# Minibinder design against a chlamydial phosphoribosyltransferase-domain protein

The target is a phosphoribosyltransferase domain-containing protein from Chlamydiota. The binder, an 89-residue minibinder, covered a surface built from the target's N-terminal segment, one face of a nearby helix and an exposed strand further along the chain. The segment and helix carry many positive charges, while the strand is mostly greasy, with acidic residues close by.

Every structure and every verdict on binding here was computed; nothing was measured.

Target sequence: MKIFNKVGLKTQRVFVNTFRDRKDAGERLSALLVHYKKDKSALVLGLARGGAIVAHEIAKALLLPLNVIVPRKLGAPNNPELAIGAVAEDGETWLNDELIAIIGVSPPFIQEEIERQKKIIERRLQLYRKGAGLGDLKGKTVILVDDGIATGATMLVEIQHFRKMGSRIVVAAPVAAREPWLEIQKLADEAICLDVEETFYGISAFYESFSQVEDEEILSILQRH

Starting binder sequence: MEKRHNVTIDPFAENEIQVEIERSNEEIVAGVIKLFRENGFSLLSADKPTEDGKPIATLRFKSNYSDEQIKKFLEDEDFQKELLDALNR

The predicted pose of the binder on its target:
Amino acid sequence: MKIFNKVGLKTQRVFVNTFRDRKDAGERLSALLVHYKKDKSALVLGLARGGAIVAHEIAKALLLPLNVIVPRKLGAPNNPELAIGAVAEDGETWLNDELIAIIGVSPPFIQEEIERQKKIIERRLQLYRKGAGLGDLKGKTVILVDDGIATGATMLVEIQHFRKMGSRIVVAAPVAAREPWLEIQKLADEAICLDVEETFYGISAFYESFSQVEDEEILSILQRH
Amino acid sequence: MEKRHNVTIDPFAENEIQVEIERSNEEIVAGVIKLFRENGFSLLSADKPTEDGKPIATLRFKSNYSDEQIKKFLEDEDFQKELLDALNR
Repeated sequence: MKIFNKVGLKTQRVFVNTFRDRKDAGERLSALLVHYKKDKSALVLGLARGGAIVAHEIAKALLLPLNVIVPRKLGAPNNPELAIGAVAEDGETWLNDELIAIIGVSPPFIQEEIERQKKIIERRLQLYRKGAGLGDLKGKTVILVDDGIATGATMLVEIQHFRKMGSRIVVAAPVAAREPWLEIQKLADEAICLDVEETFYGISAFYESFSQVEDEEILSILQRH
Repeated sequence: MEKRHNVTIDPFAENEIQVEIERSNEEIVAGVIKLFRENGFSLLSADKPTEDGKPIATLRFKSNYSDEQIKKFLEDEDFQKELLDALNR
């Protein structure tokens, strides 16, 4: 039922959605999350690596704890840049069954790829967290943050991971492709995004500065927070 | 005088409403989220799709209110004043 008459939809300039950098995106995104400020049951989790920069700004603004998680895409045969799924640090797996069927990816390949990525996750967790877990997150709110959502694979697997742990799940990203965003909205308890695009040319297109994030920057953020 | 912002509030699914805000910014969206949460609604999502030059902030909320209770709430004069104040940030 409508309460207010719509005068009309006015076209706005789309380019005003460009972020200067990940810090700018995190600052702007944090404004929509102020209801979590100082929430003792909430934890901000940045998806390594770029998501950690955005997550750091959010955690700073909201006075919340910060940590980093390391989901990994599962690459297609002969095209490792094409994600057929993702795996989380606890072994939780998300698979794009439609794409797997279209390409004809074999179950043995998928299993080998899962094991390959799990080894990388273990090395990254040693580096970032010295192998430490995240503690008991049952009943806690996890605010899952990335710098953008293109295929959604790594975010979807983390939603599965923390749902299994019994957490309340908030997803926040500055920019997202519409199709995975619609799925994320169904699965998260709260989903916040500043810029959802039907035609998606890649995450970097929404940033004036989008340099590759190195491990040292992640370590510095975790030490300073 | 033309309003700077157009707001549409519709039922979306059972126990859910959708609020659309034309010509929003982050401060306006945050204020609207706060207003609805203070009145017993839970935020489900907030996004701003920009396809086809239609930058409408879309908020979805859940509540335990019936449709009639939601109608009475949205017609309340004090709520409408607070909503207009949030939109004119």

On the target, the segment is M1 to N17, the helix contributes R28, A31, L32 and H35, and the strand runs from E190 to V196. W181 and Q185 lie beside it. The starting design had no reliable predicted placement on this surface, and it served as the first reference.

## Trial 1: E26S, L43Q, I56Q, R60G

E26 sat on binder helix 1, L43 on strand 3, and I56 and R60 on strand 4. With no dependable pose, none could be assigned a target contact. The substitutions removed two charges and made two greasy side chains polar.

Versus the reference, the four-substitution mutant was probably the weaker binder, so the starting design stayed. The mutant had no trustworthy pose either, so contacts cannot explain the result or separate the four changes.

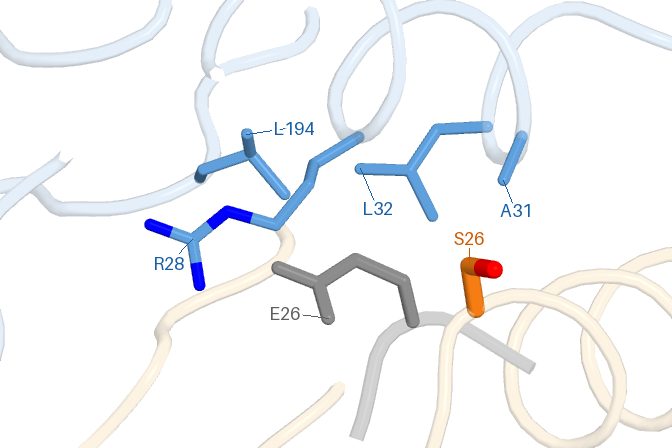
E26S, with the old side chain in gray, the new one in orange and target residues R28, A31, L32 and L194 in blue. The close-ups each come from a single predicted structure, whose polar contacts are dashed; the text counts only contacts that most of the models share.

## Trial 2: K48E

K48 lay on strand 3, again without an assignable contact. The substitution swapped a positive side chain for a negative one.

K48E — predicted call: worse. The reference was unchanged. E48 had no reliable placement, so the contacts gave no reason.

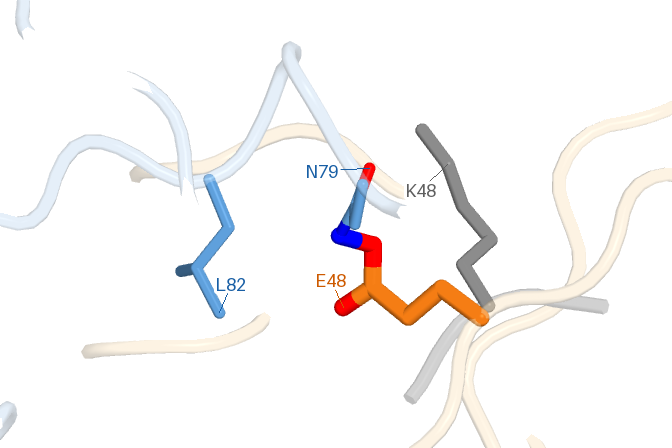
K48E, with the old binder laid onto the new pose and target residues N79 and L82 drawn.

## Trial 3: R4S, K48F

R4 was in the N-terminal loop and K48 on strand 3. Neither had a defined partner. One substitution shortened a charged side chain, and the other put an aromatic ring on the strand.

Per the model, binding after R4S and K48F moved upward by a large margin, and the double mutant became the reference. A confident pose now appeared. F48 packed against target L32 and L194 and paired through its backbone with C193 and V196, while S4 made only slight contact with G8 and L9. A greasy ring plausibly suits L32 and L194 better than a charge does, though R4S was not tested separately.

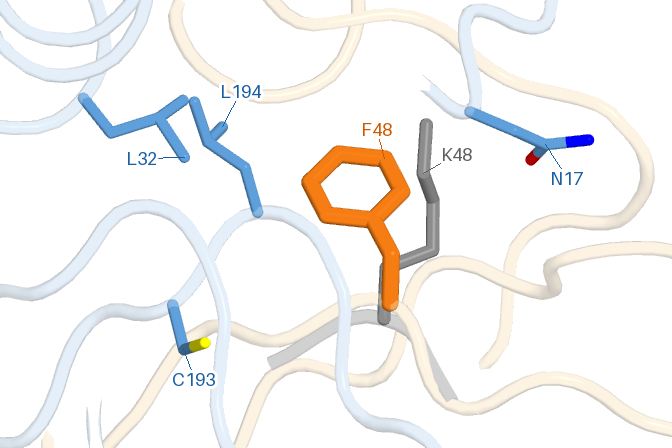
K48F, with target residues N17, L32, C193 and L194 drawn.

## Trial 4: M1S, E27F

M1, at the binder's N-terminus, and E27, on helix 1, had no lasting target contact in the reference.

Predicted affinity annotation (M1S, E27F): a large decline from the reference, which was kept. F27 packed on target A31, but the whole pose shifted. E26 exchanged R28 for L32, R60 gained a hydrogen bond to Q185, and H5 lost both its packing and its backbone pairing with L9. The bulky ring may have displaced the binder, but the pair was not separated here.

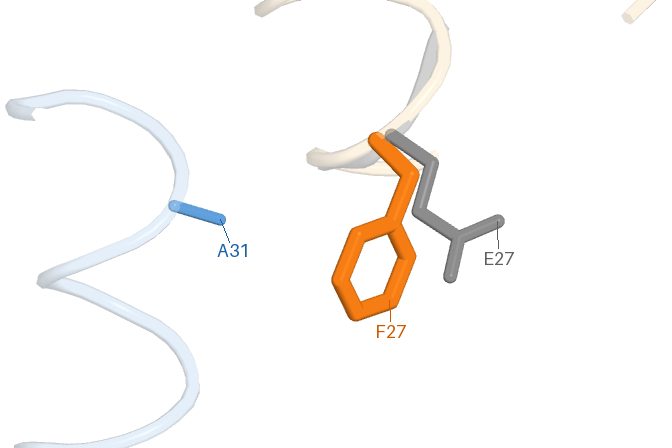
E27F, with target residue A31 drawn.

## Trial 5: A46V

A46, on strand 3, paired through its backbone with target A191 and C193 and packed on I192.

The predicted effect of A46V on binding was listed as null, and the reference stayed. V46 kept all of these contacts, which probably reflects how alike the two small, greasy side chains are. Elsewhere, H5 lost its pairing with L9, F48 lost its pairing with C193, and D47 no longer packed on C193.

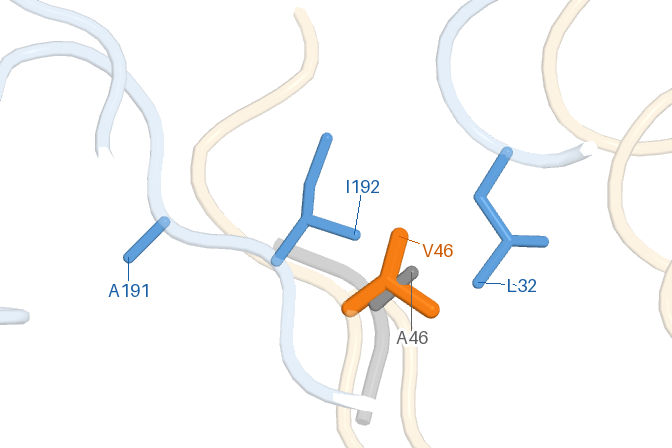
A46V, with target residues L32, A191 and I192 drawn.

## Trial 6: H5R

H5, in the N-terminal loop, paired through its backbone with target L9 and packed on L9 and T11.

Versus the reference, the H5R mutant was probably an equally good binder, and it was not carried forward. R5 kept only the packing on L9. That surviving contact may have been enough, although the contacts do not fully account for the tie.

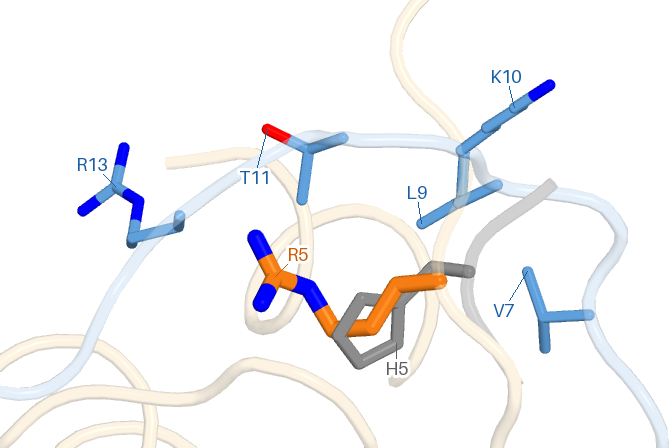
H5R, with target residues V7, L9, K10, T11 and R13 drawn.

## Trial 7: S4Y, R23G, T50R, L84I

S4 lightly touched target G8 and L9, and loop residue R23 lightly touched R13. On strand 3, T50 paired through its backbone with V196 and hydrogen-bonded to E197. L84, on helix 3, packed on L9.

S4Y, R23G, T50R, L84I — predicted call: better. This mutant became the reference. R50 formed salt bridges with target D195 and E197 and a hydrogen bond to N17. Y4 now lay near N5, K6 and V7, I84 packed on N5, and G23 had no lasting contact. The pose also shifted along the N-terminal segment. Arginine's positive charge suits the acidic pair, but the gain cannot be credited to any one of the four.

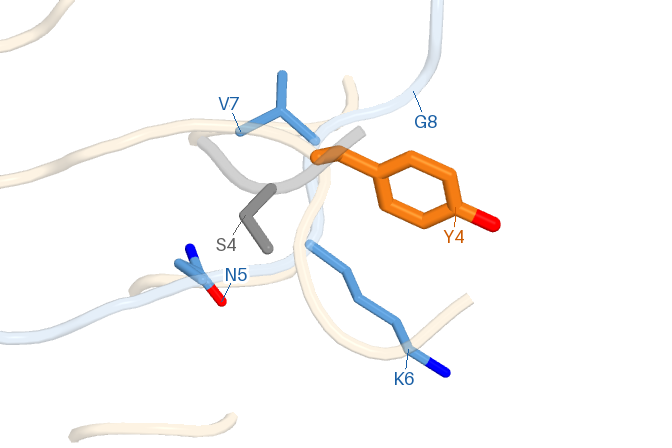
S4Y, with the old binder laid onto the new pose and target residues N5, K6, V7 and G8 drawn.

## Trial 8: M1S

In the new reference, the binder's M1 only brushed target K6.

Per the model, binding after M1S moved neither up nor down, and the reference stayed. S1 touched nothing lastingly, and N88 lost its packing on V7. So slight a contact probably had little to lose. This result also hints that E27F mattered more in trial 4, though the background had changed.

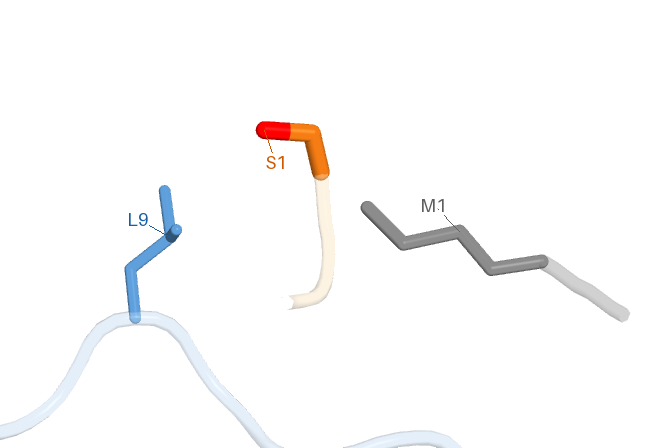
M1S, with the old binder laid onto the new pose and target residue L9 drawn.

## Trial 9: A46V

A46 still paired through its backbone with target A191 and C193, but no longer packed on I192.

Predicted affinity annotation (A46V): no departure from the reference, which was retained. V46 kept the pairing and regained packing on I192, and F48 added packing on L32. E26, D47 and N88 each lost a packing contact, which may have offset those gains.

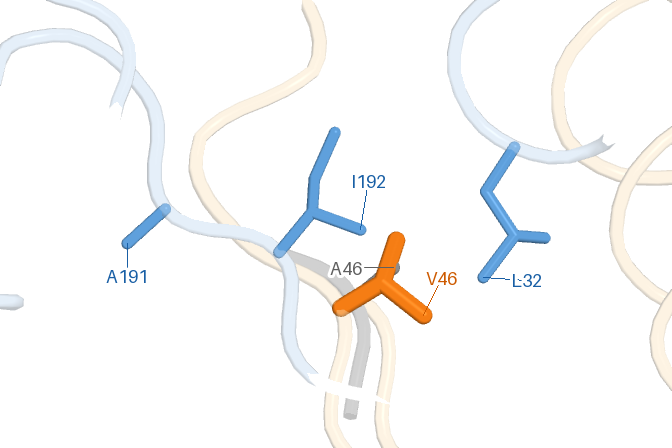
A46V in the newer reference, with target residues L32, A191 and I192 drawn.

## Trial 10: H5I, D10N, A46V, D47E

H5 paired through its backbone with target N5 and packed on V7, while D10, on strand 1, grazed M1. A46 paired with A191 and C193. Beside it on strand 3, D47 hydrogen-bonded to W181 and Q185 and packed on C193 and V196.

The predicted effect of this combination was listed as strongly unfavorable, and the reference stayed. E47 kept both hydrogen bonds and added a salt bridge with R178, but lost its packing on the strand. I5 lost its backbone pairing, and N10 lost its contact. V46 behaved as before. Glutamate's extra length may fit less snugly beside the strand, but the four changes remain entangled.

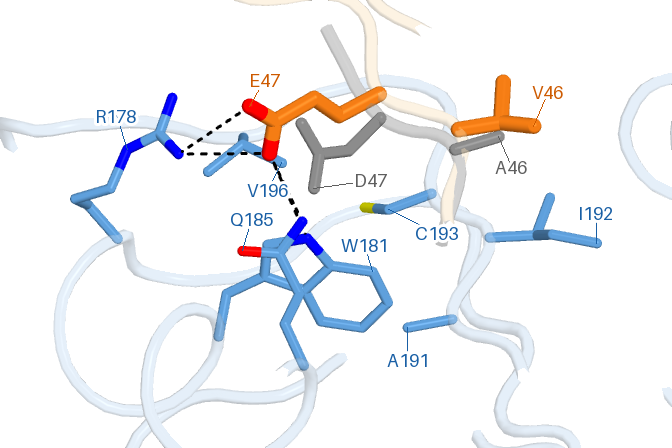
D47E and A46V, with target residues R178, W181, Q185, A191, I192, C193 and V196 drawn.

## Trial 11: P49T

P49, on strand 3, made light contact with target R178 and V196.

Versus the reference, the P49T mutant was probably the stronger binder, and it became the new reference. T49 packed on V196, and neighboring F48 paired through its backbone with C193 and V196. Proline fits strand pairing poorly and threonine fits it well, a likely reason for the gain. Some pairing along the N-terminal segment was lost.

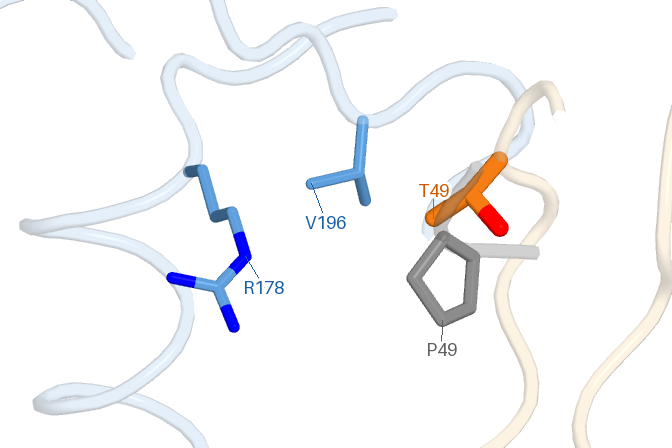
P49T, with target residues R178 and V196 drawn.

## Trial 12: V7W, E26F, I28H, R37T

V7, on strand 1, lightly touched target N5, K6, V7 and L9. On helix 1, E26 formed a salt bridge with R28 and packed on R28 and L194, R37 packed on H35, and I28 touched nothing.

V7W, E26F, I28H, R37T — predicted call: worse. The reference was kept. W7 packed on V7, and F26 packed on F15 and R28 but could not keep the salt bridge. T37 only grazed H35, and H28 still had no contact. Losing a negative charge beside R28 may have hurt, though the substitutions were not separated.

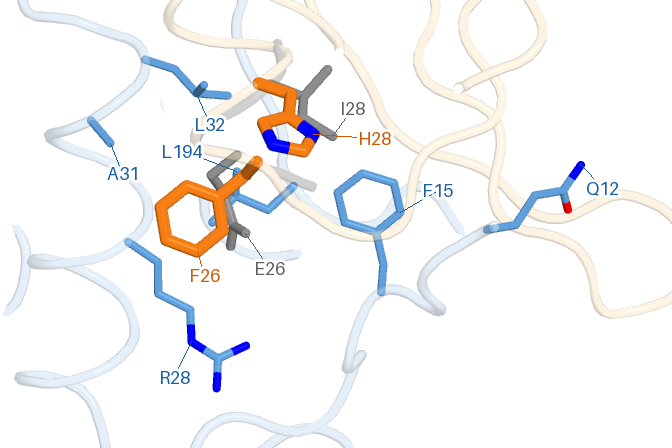
E26F and I28H, with target residues Q12, F15, R28, A31, L32 and L194 drawn.

## Trial 13: T8E

T8, on strand 1, lightly touched target F4 and N5.

Per the model, binding after T8E moved neither up nor down, so the reference stayed. E8 packed on K2, whose charge is opposite, but no salt bridge formed, which may be why nothing was gained.

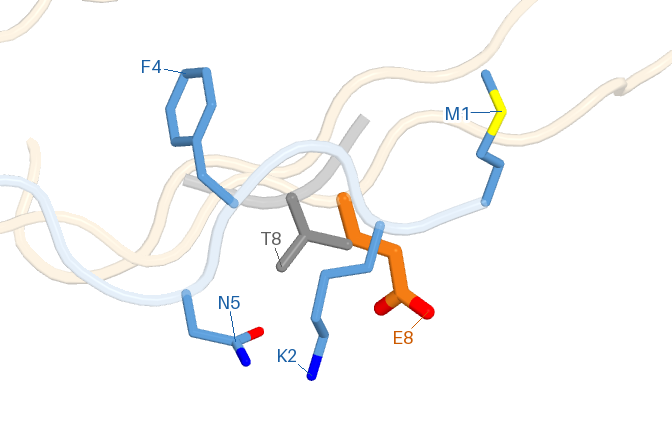
T8E, with target residues M1, K2, F4 and N5 drawn.

## Trial 14: L43V, L87V

L43, on strand 3, packed on target E190, and L87, on helix 3, packed on L9.

Predicted affinity annotation (L43V, L87V): no departure from the reference, which was kept. V43 held its contact, whereas the shorter V87 lost L9. The hydrogen bond between S45 and Q185 also disappeared. These contacts were probably peripheral.

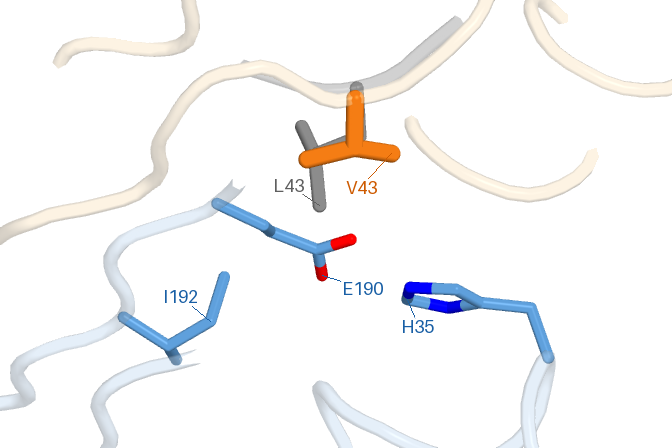
L43V from the double mutant, with target residues H35, E190 and I192 drawn.

## Trial 15: V7I

The binder's V7 lightly touched target N5, K6, V7 and L9.

The predicted effect of V7I was listed as null, and the reference stood. I7 still grazed N5 and V7, and L87 gained packing on V7. The two side chains are similar, so a small effect is unsurprising.

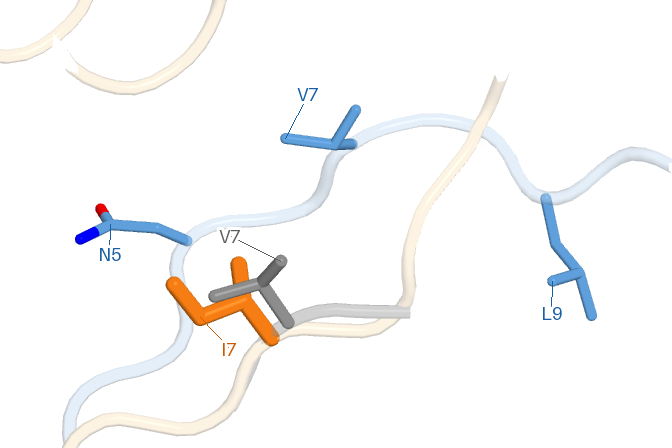
V7I, with target residues N5, V7 and L9 drawn.

## Trial 16: R89F

R89, at the C-terminus, used its backbone to hydrogen-bond to target Q12.

Versus the reference, the R89F mutant was probably an equally good binder, and it was not adopted. F89 kept the same backbone bond, which probably explains the tie, although Y4 lost its packing on G8.

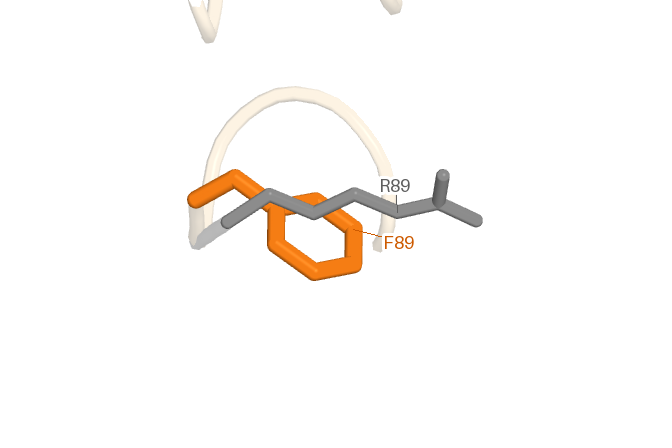
R89F, with no target residue close enough to be drawn.

## Trial 17: L43V

L43 packed on target E190, as it had in trial 14.

L43V — predicted call: no difference. The reference was unchanged. V43 kept the contact, so the shorter greasy side chain probably served equally well.

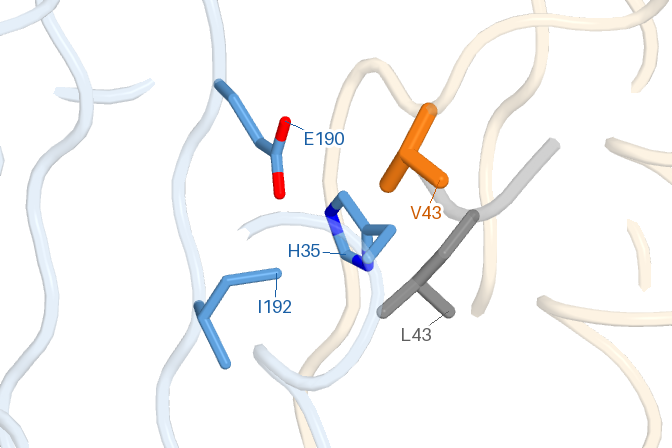
L43V alone, with target residues H35, E190 and I192 drawn.

## Best design and its interface

The best-ranked design was the P49T mutant from trial 11, which was predicted to bind far better than the starting design. It carried R4Y, R23G, K48F, P49T, T50R and L84I.

Best binder sequence: MEKYHNVTIDPFAENEIQVEIEGSNEEIVAGVIKLFRENGFSLLSADFTREDGKPIATLRFKSNYSDEQIKKFLEDEDFQKELIDALNR

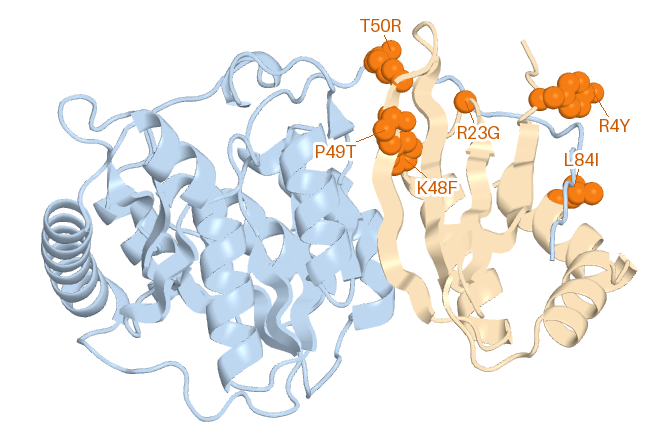
The whole complex, with the target in pale blue, the binder in pale orange and the side chains that differ from the start as orange spheres.

## What this target wants from a binder

The predictions favored a strand laid along target A191 to V196. Binder positions 44, 46 and 48 supplied backbone pairing. Position 48 appeared to want a greasy aromatic facing L194, and a negative charge there ranked worse. Position 49 favored threonine over proline. Position 46 accepted alanine or valine, and position 43 leucine or valine.

D47 bonded to W181 and Q185 and is best left alone, since lengthening it accompanied a large predicted loss, though in a group. An arginine at position 50 is a reasonable match for acidic D195 and E197, but it too was tested only in company.

On helix 1, a negative charge at position 26 suits R28. Both groups that removed it ranked worse, but neither isolated it. A bulky aromatic at position 27 is a risk.

Along the N-terminal segment, position 4 took tyrosine, and greasy side chains at 84 and 87 packed on L9. Contacts here were more forgiving: single changes at positions 1, 5, 7, 8 and 89 made no predicted difference. The predictions therefore favor protecting the strand and the charge match at R28 first, and treating the tail as room to experiment.